# Mutating a nanobody against dihydromonapterin reductase

The target is dihydromonapterin reductase, an enzyme of pterin metabolism in Gammaproteobacteria. Its site combines a helical surface of acidic and aliphatic side chains with neighbouring strands and loops. All structures and outcomes described here are computed predictions rather than measurements.

Target sequence: MKSLTPALRAIIHNASEWKPETRDTALCDTLQAMMQVHVAAPYLLNHELESLLRGHGQAGSDIIHLTDYVAERGSDKHIAYAASKAALENMTLSFALKLAPEVKVNAIAPALIMFNTDDDADYRQRSLNKSLMKIAPGEQEIVRLVEYLLASRYVTGRSHAVDGGRHLR

Starting nanobody (VHH): QVQLVESGGGLVRPGGSLRLSCAASGSTSINVYTGWYRQAPGKQRELVARIFSSGITDYADSVKGRFTISRDNAKNAVYLQMNSLKPEDTAVYYCNALYFNGELNQYWGQGTQVTVSS

In silico complex, binder last:
């Protein structure tokens, strides 16, 4: 038996880029960048690491996709970004079907979680008003959800919105 | 960027004890979990133990009752107390951690050798 790359219990696919459409950048380049980061990279990595992930028994491994609440709602200023996140949402379902029962596959779909230090008070107030809960809950909100997903033996194939009710507004 | 530095490995006789230490530095991110994997020659790397930021712990069946993972928040360090060591515990032990800072990132230490031999 060939020795495998060190077995991984979890793969976490990061949302690393957020780009609006601007006239400064060719639309094809924007689309290609969003699709590469949010779709192609997770797709290839999930396939490449499948055998390693399966080596830990039933529900022994996890894939977590970081998506975005806009994937379901759309965005008029971030069309390529929202499309790429919607594709990642669907891949969550497809890989969950493919990799069960050894590997759980879930998405986390956040909205406002925290502010940048340079965000001014007016911007902060407007942003808080966009959700029902009217807070920026901070990074710990995501951390608690990741812990829940990793510890679960049953939750798979779901997108877990963390959006303060933003989807209802 | 997080750096993980392991220490505490070595050679010990069966039934003996070792304590591994993993210190994290350079972090502005929030820890989700820190833990230990091990890899014996010719085998896949396997989870040994992990501790979540909440304090919840998770152990491989082969080490339950013998190993204890713990955290010292003041030192930003995680420890693995390994008691009743057996020859089958011989492996390179790697510290592993998951952090969140807008993205979820995994980090690995360089590994420390544990050898349990007569």
């Amino acid at each position: 038996m060939k020795s495998l790359t060190p077995a991984l219990r979890a793969i976490i696919h990061n949302a690393s880029e957020w780009k609006p459409e601007t006239r400064d950048t060719a639309l094809c380049d924007t689309l290609q960048a969003m699709m590469q980061v949010h779709v192609a990279a997770p797709y290839l990595l999930n396939h490449e690491l499948e055998s390693l992930l399966r080596g830990h028994g039933q529900a022994g491994s996890d894939i977590i996709h970081l998506t975005d609440y806009v994937a379901e709602r759309g965005s008029d200023k971030h069309i390529a970004y929202a499309a790429s996140k919607a594709a990642l949402e669907n891949m969550t379902l497809s890989f969950a079907l493919k990799l069960a029962p050894e590997v759980k596959v879930n998405a986390i779909a956040p909205a406002l979680i925290m502010f940048n230090t340079d965000d001014d008070a007016d911007y902060r107030q407007r942003s808080l008003n966009k959700s029902l809960m009217k807070i920026a809950p901070g990074e710990q909100e995501i951390v608690r959800l990741v812990e829940y997903l990793l510890a679960s033996r049953y939750v798979t194939g779901r997108s877990h919105a963390v959006d303060g009710g933003r989807h209802l507004r | 960027q997080v750096q993980l530095v392991e220490s505490g490995g070595g050679l010990v006789r069966p039934g003996g004890s070792l304590r591994l230490s993993c210190a994290a530095s350079g972090s502005t991110s929030i820890n989700v979990y820190t833990g230990w994997y091990r890899q014996a020659p010719g085998k896949q790397r396997e989870l040994v133990a992990r501790i979540f930021s909440s304090g919840i712990t998770d152990y491989a069946d082969s080490v339950k009752g013998r190993f204890t993972i713990s955290r010292d928040n003041a030192k930003n360090a995680v420890y693995l107390q390994m008691n009743s060591l057996k020859p089958e515990d011989t492996a390179v032990y790697y510290c592993n951690a998951l952090y969140f800072n807008g993205e979820l990132n995994q980090y690995w230490g360089q590994g420390t050798q544990v050898t349990v031999s007569s």

Numbering is sequential along each chain and follows no antibody scheme. Target residues are marked as such, and all others belong to the binder. Initially, CDR1 and CDR2 lie along target residues E139 to L150, CDR3 spans that helical stretch and target I12 and N14, and the framework meets target P6 and R9. Each step mutates the working design, meaning the best design so far.

## Y33→F and L104→H

Following Y33→F and L104→H, the complex shows impaired predicted binding, and both mutations are dropped. Y33 in CDR1 rests on target L150, while L104 in CDR3 touches target I12 and V146 and makes a backbone hydrogen bond with target N14. The variant cannot be placed reliably, so either the missing hydroxyl or a polar imidazole among aliphatic neighbours could be responsible.

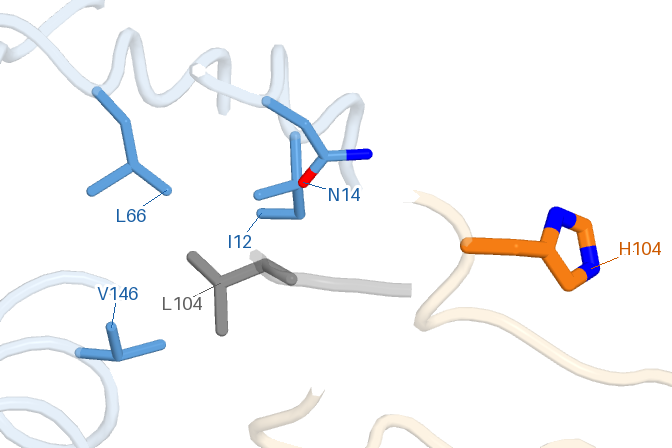
L104→H overlaid on the earlier pose, with the old side chain gray, the new one orange, and target I12, N14, L66 and V146 blue. In every panel, a dashed line is a polar contact in that particular model; only those that persist from model to model count as bonds in the text.

## I30→K

Computed for I30→K is tighter binding, and the lysine enters the working design. Like isoleucine, it lies against target E139 and V143, although F100 loses contact with that valine. Lysine plausibly suits this CDR1 position because its methylenes cover nonpolar surface while its charge complements the nearby glutamate.

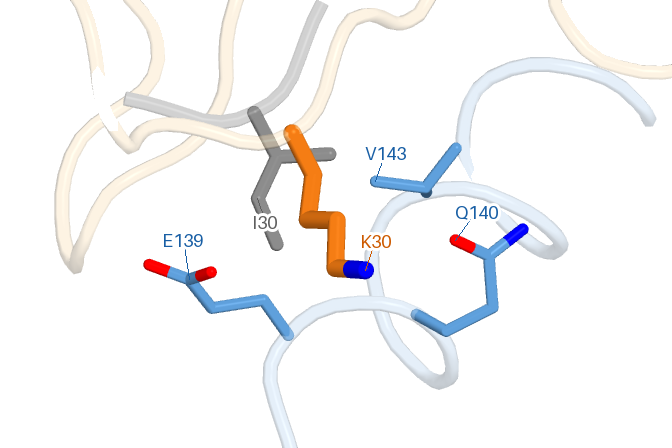
I30→K beside target E139, Q140 and V143.

## N101→H

The N101→H variant, set against the working design, is a weaker predicted binder and is discarded. Both side chains at this CDR3 position only graze target E139. F100 regains target V143, and G102 gains a backbone hydrogen bond to target E139, so the contacts do not explain the decline.

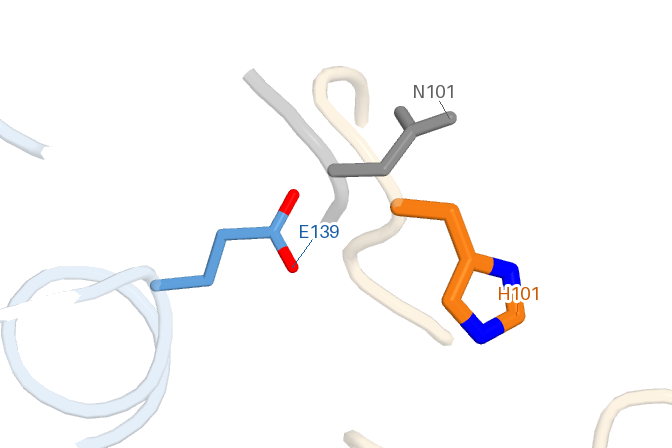
N101→H beside target E139.

## K30→L, F100→R and N101→L

If mutated by K30→L, F100→R and N101→L, the binder is expected to bind far less strongly, and the set is rejected. No dependable arrangement emerges. Leucine removes the charge at position 30, while arginine replaces an aromatic ring that covers target E139 and I142. Either could be costly, but neither can be separated from the mutation at 101.

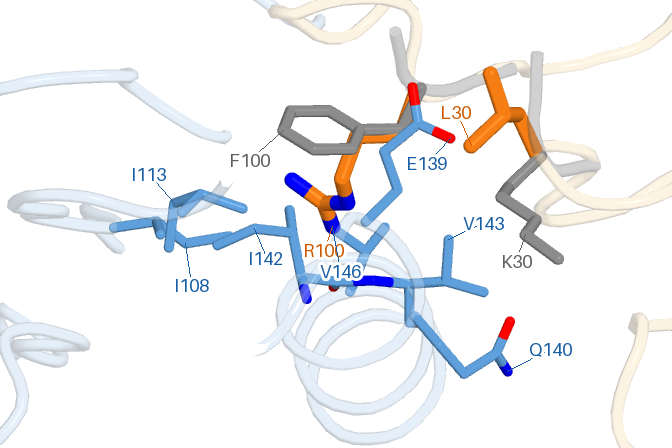
F100→R and K30→L overlaid on the earlier pose, near target E139, I142 and V143.

## S54→Y and E103→S

Carrying S54→Y and E103→S, the binder is predicted to attach much less firmly, so neither is kept. S54 in CDR2 hydrogen-bonds to target E147, and E103 in CDR3 leans on target N14. The variant's position is uncertain, but tyrosine may be too long to reproduce the first interaction and serine too short for the second.

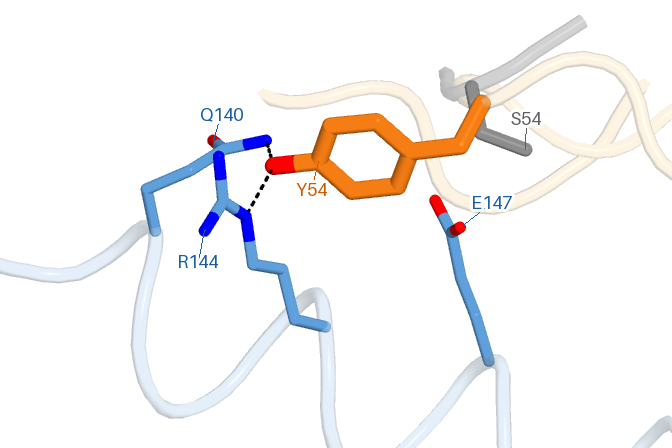
S54→Y with target Q140, R144 and E147.

## Y33→H and R50→V

Following Y33→H and R50→V, modelled binding is severely impaired, and the working design stands. Both original residues engage target L150, Y33 through packing and R50 through a hydrogen bond to its backbone. Valine removes a positive charge near target R9, yet the variant finds no convincing placement. Losing hold of the leucine may outweigh any relief from repulsion.

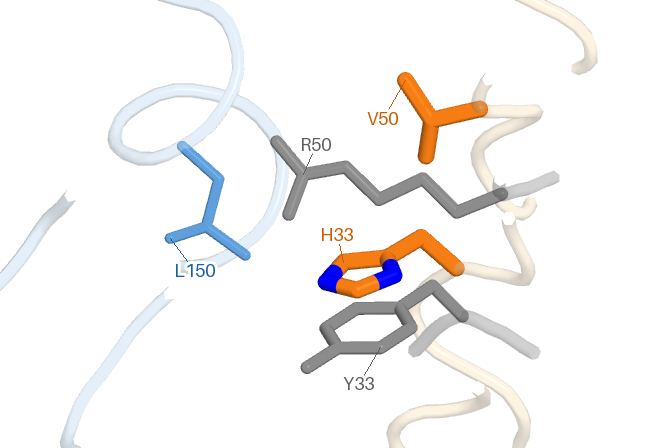
Y33→H and R50→V around target L150.

## K30→N and Y33→R

Computed for K30→N with Y33→R is far weaker binding, and the pair is set aside. Asparagine offers less hydrocarbon than lysine to target V143 and no charge to target E139, while arginine replaces the ring against target L150. Poorer nonpolar coverage is a reasonable inference, although no trustworthy structure confirms it.

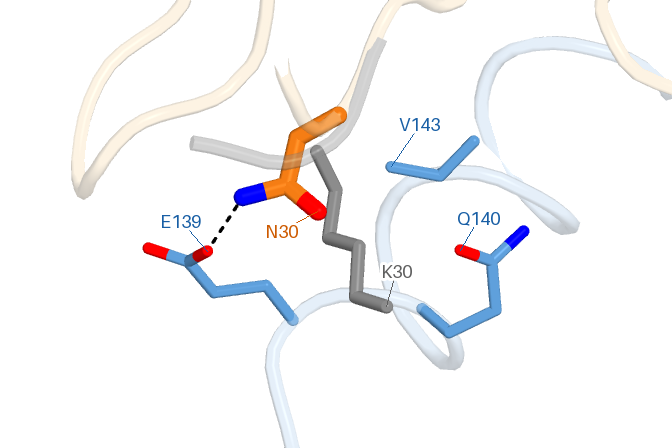
K30→N near target E139, Q140 and V143.

## F52→L and L104→I

The variant with F52→L and L104→I is a much weaker predicted binder than the working design and is not retained. F52 in CDR2 covers target E147 and L150, and L104 fits against target I12 and V146. Both mutations preserve hydrophobicity, yet the binding geometry becomes uncertain, suggesting that shape matters at one or both positions.

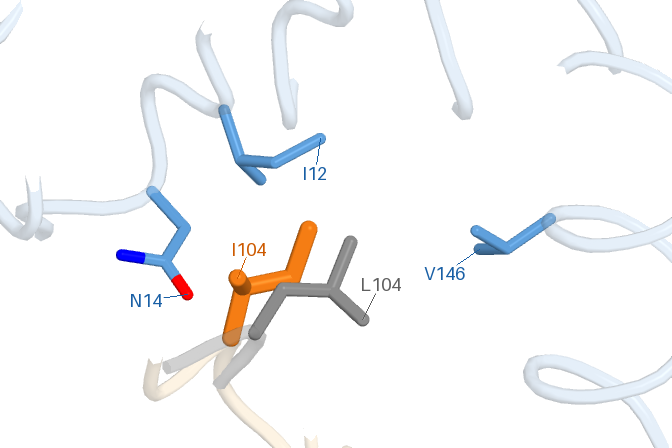
L104→I overlaid on the earlier pose, with target I12, N14 and V146.

## K30→T and F100→Y

With K30→T and F100→Y, the binder is expected to bind more strongly, and both are carried forward. T30 keeps the packing against target E139 and V143 and adds a hydrogen bond to the glutamate. Y100 covers target E139 and I142 as phenylalanine does. The new bond may help, although this step cannot assign the gain to either mutation.

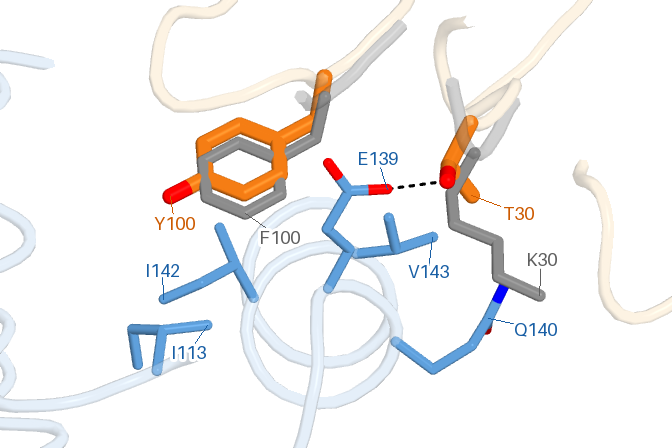
F100→Y and K30→T among target I113, E139, I142 and V143.

## V32→I

Carrying V32→I, the binder is modelled to attach with about equal firmness, so valine stays. Either residue at this CDR1 position contacts target V143 and V146. The extra carbon appears to be tolerated without reaching a new partner.

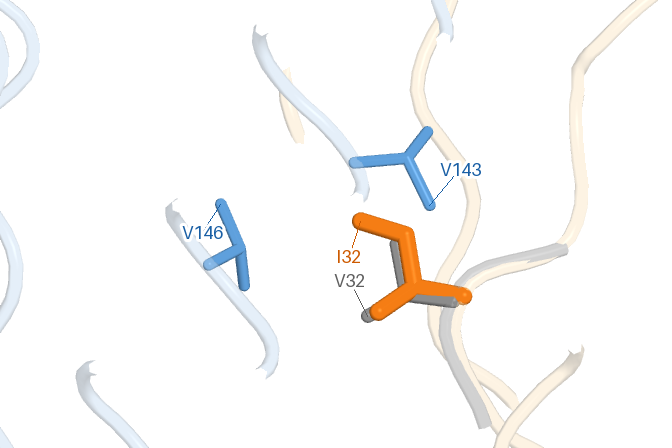
V32→I against target V143 and V146.

## R50→G and S54→R

Following R50→G and S54→R, the complex shows greatly impaired predicted binding, and both are dropped. Glycine cannot supply the R50 side chain's hydrogen bond to the backbone of target L150. Arginine at 54 complements target E147 in charge but may not fit where serine bonds to it. With no reliable placement, these explanations remain tentative.

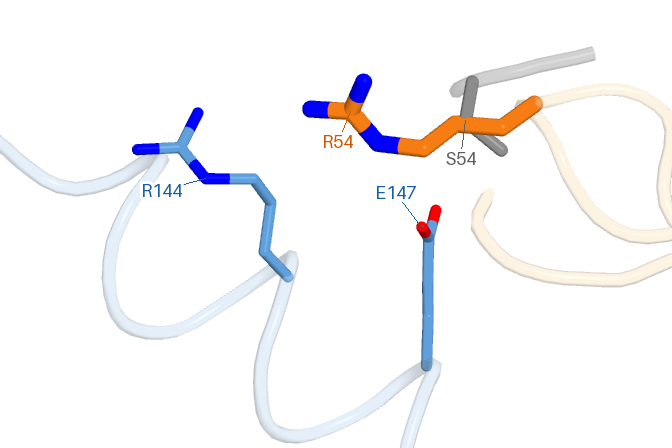
S54→R near target R144 and E147.

## N101→H and G102→R

Computed for N101→H with G102→R is tighter binding, and both join the working design. Beforehand, N101 and G102 merely brush target E139 and L66, respectively. H101 now lies against target M114 and E139 and hydrogen-bonds to the latter, while R102 hydrogen-bonds to target N116. Framework W108 loses contact with target L8.

CDR3 thus gains a hold on the target loop containing M114 and N116. Because histidine alone is unfavourable in the earlier step, its fit here may depend on R102 or on the intervening mutations at 30 and 100.

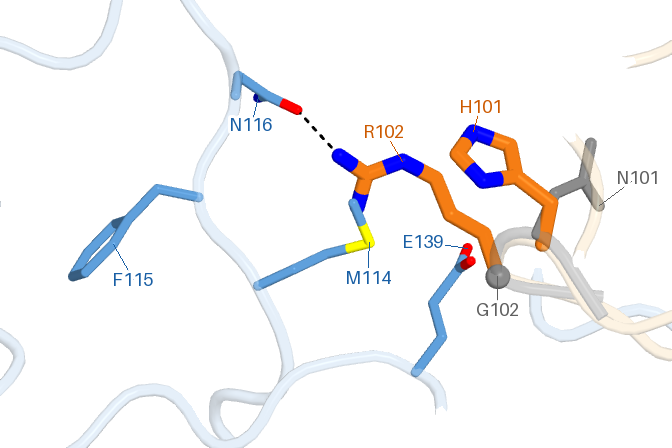
G102→R and N101→H with target M114, F115, N116 and E139.

## F52→Y, H101→N and R102→G

The variant combining F52→Y, H101→N and R102→G is a far weaker predicted binder than the working design and is rejected. Y52 preserves the contacts with target E147 and L150, whereas the reversions surrender the hydrogen bonds to target E139 and N116. This points to CDR3, although a penalty from the added hydroxyl at 52 is not excluded.

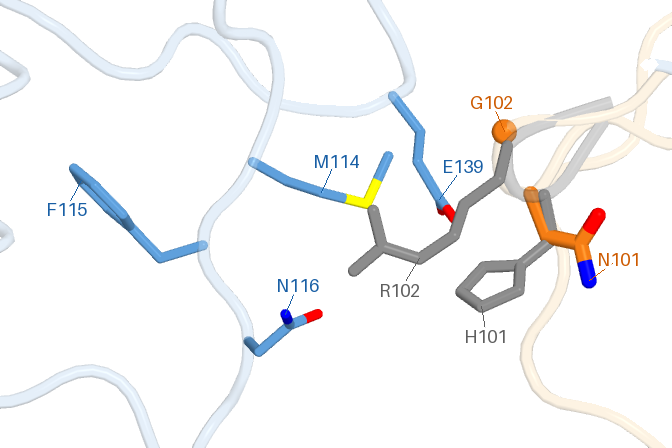
R102→G and H101→N with target M114, F115, N116 and E139.

## S29→G, T30→K and I56→L

If mutated by S29→G, T30→K and I56→L, the binder is expected to bind more strongly, and all three are adopted. G29 comes into light contact with target E139, L56 skims target A151 as well as E147, and framework Y37 gains target A7. K30 retains threonine's packing but loses its hydrogen bond, which therefore seems dispensable. Restored charge or glycine's backbone freedom might contribute, but these modest changes identify no single cause.

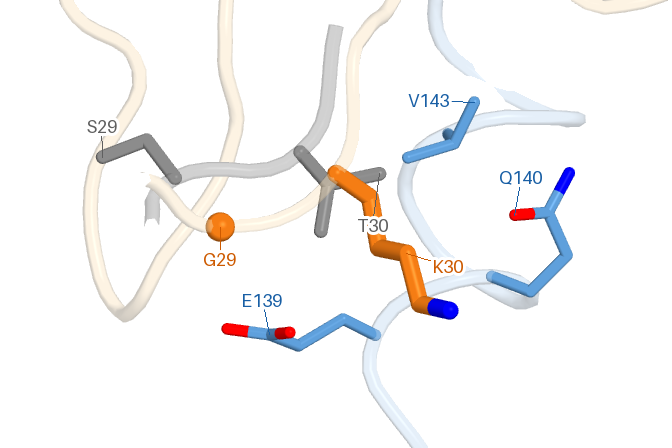
T30→K and S29→G beside target E139, Q140 and V143.

## S54→Y

Carrying S54→Y alone, the binder is predicted to attach much less firmly, and serine remains. Tyrosine hydrogen-bonds to target Q140 and R144 and lies against both and target V143, while R102 gains contact with target M114. The bond to target E147, however, disappears. The added contacts apparently cannot compensate for losing a small hydroxyl donor beside that carboxylate, or for accommodating a bulky ring.

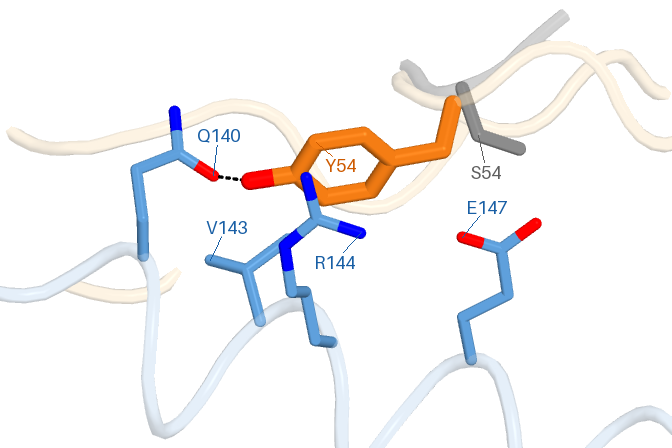
S54→Y among target Q140, V143, R144 and E147.

## K30→V, N31→T and Y100→S

Following K30→V, N31→T and Y100→S, modelled binding is sharply impaired, and none is kept. V30 holds target V143 but loses target E139, and position 31 stays marginal. S100 hydrogen-bonds to target E139 but no longer reaches target I142. H101 also loses target M114 and E139, although R102 picks up contacts with both. The aromatic ring at 100 may therefore help position its neighbour as well as cover nonpolar surface.

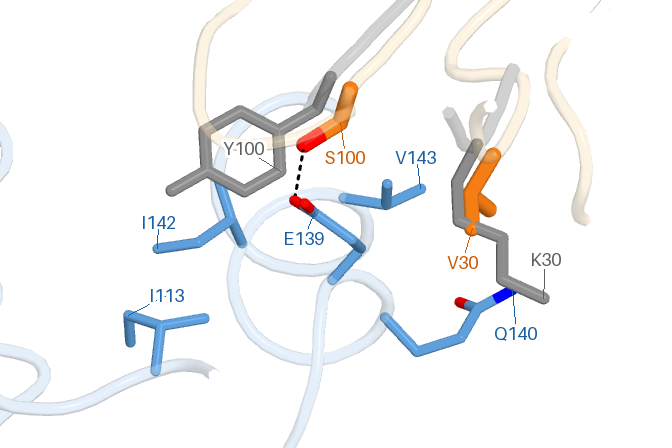
Y100→S and K30→V near target I113, E139, I142 and V143.

## L56→F, D58→N and L104→F

Computed for L56→F, D58→N and L104→F is much weaker binding, leaving the working design unchanged. F56 settles on target A151, while N58 loses aspartate's faint contact with target R9. F104 keeps target I12 and V146, exchanges target L66 for I142, and engages target N14 through packing and a backbone hydrogen bond, as E103 loses that partner. Crowding or lost charge attraction is possible, but the contacts give no clear explanation.

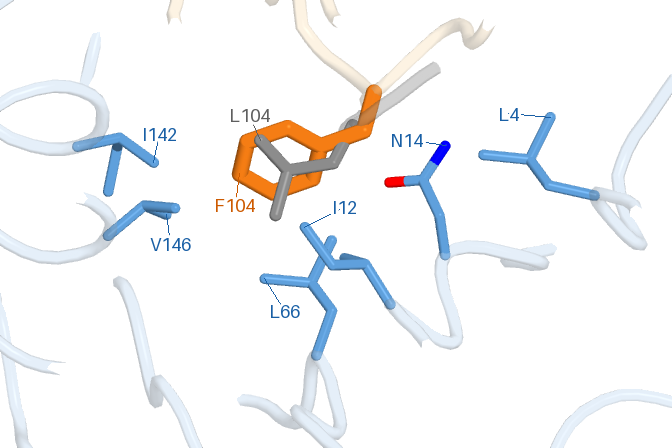
L104→F among target I12, N14, L66, I142 and V146.

## S54→E and L104→N

The variant with S54→E and L104→N, set against the working design, is a far weaker predicted binder and is discarded. Its placement is unresolved. Glutamate would bring a like charge toward target E147, and asparagine would put a polar amide against target I12, L66 and V146, so both mutations are plausible liabilities.

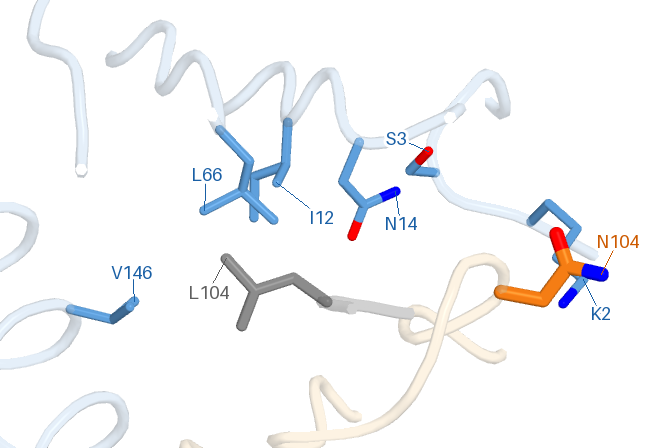
L104→N overlaid on the earlier pose, with target I12, N14, L66 and V146.

## The resulting design

The best design overall is the one reached with S29→G, T30→K and I56→L. Relative to the start, it carries S29→G, I30→K, I56→L, F100→Y, N101→H and G102→R. Its predicted binding is far better, and its interface is modelled with confidence.

Final sequence: QVQLVESGGGLVRPGGSLRLSCAASGSTGKNVYTGWYRQAPGKQRELVARIFSSGLTDYADSVKGRFTISRDNAKNAVYLQMNSLKPEDTAVYYCNALYYHRELNQYWGQGTQVTVSS

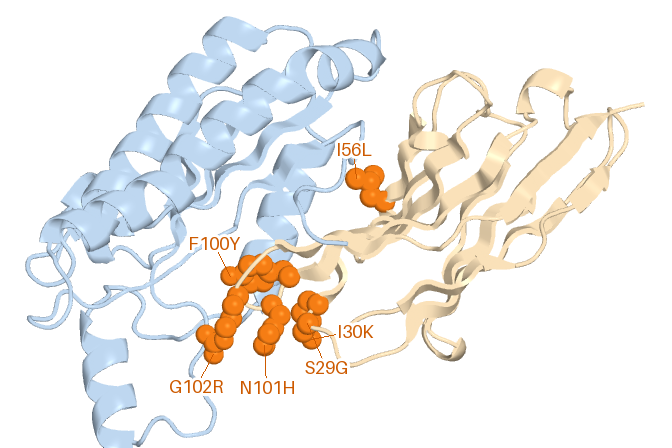
The final complex, with the target pale blue, the binder pale orange, and side chains that differ from the start as orange spheres.

## What the predictions favour

Along the target's helical surface, the predictions favour nonpolar coverage combined with polar partners for the glutamates. Binder position 30 suits lysine or threonine beside target E139 and V143, and position 32 accepts valine or isoleucine. The better designs keep aromatic rings at 33 and 52 against target L150, R50 bonded to that residue's backbone, and an aromatic ring at 100 against target I142. Serine at 54, bonded to target E147, is directly preferred over tyrosine.

Beyond the helix, they favour leucine at 104 against target I12, L66 and V146, and H101 together with R102 to engage target M114, N116 and E139.

The mutations to avoid are bulky or charged residues at 54, polar or differently shaped residues at 104, a small or charged residue at 100, and replacement of Y33, R50 or F52. Most of these warnings come from combined mutations, so they are less certain for any individual position. Extra contact alone does not ensure better predicted binding, particularly when it displaces an existing hydrogen bond.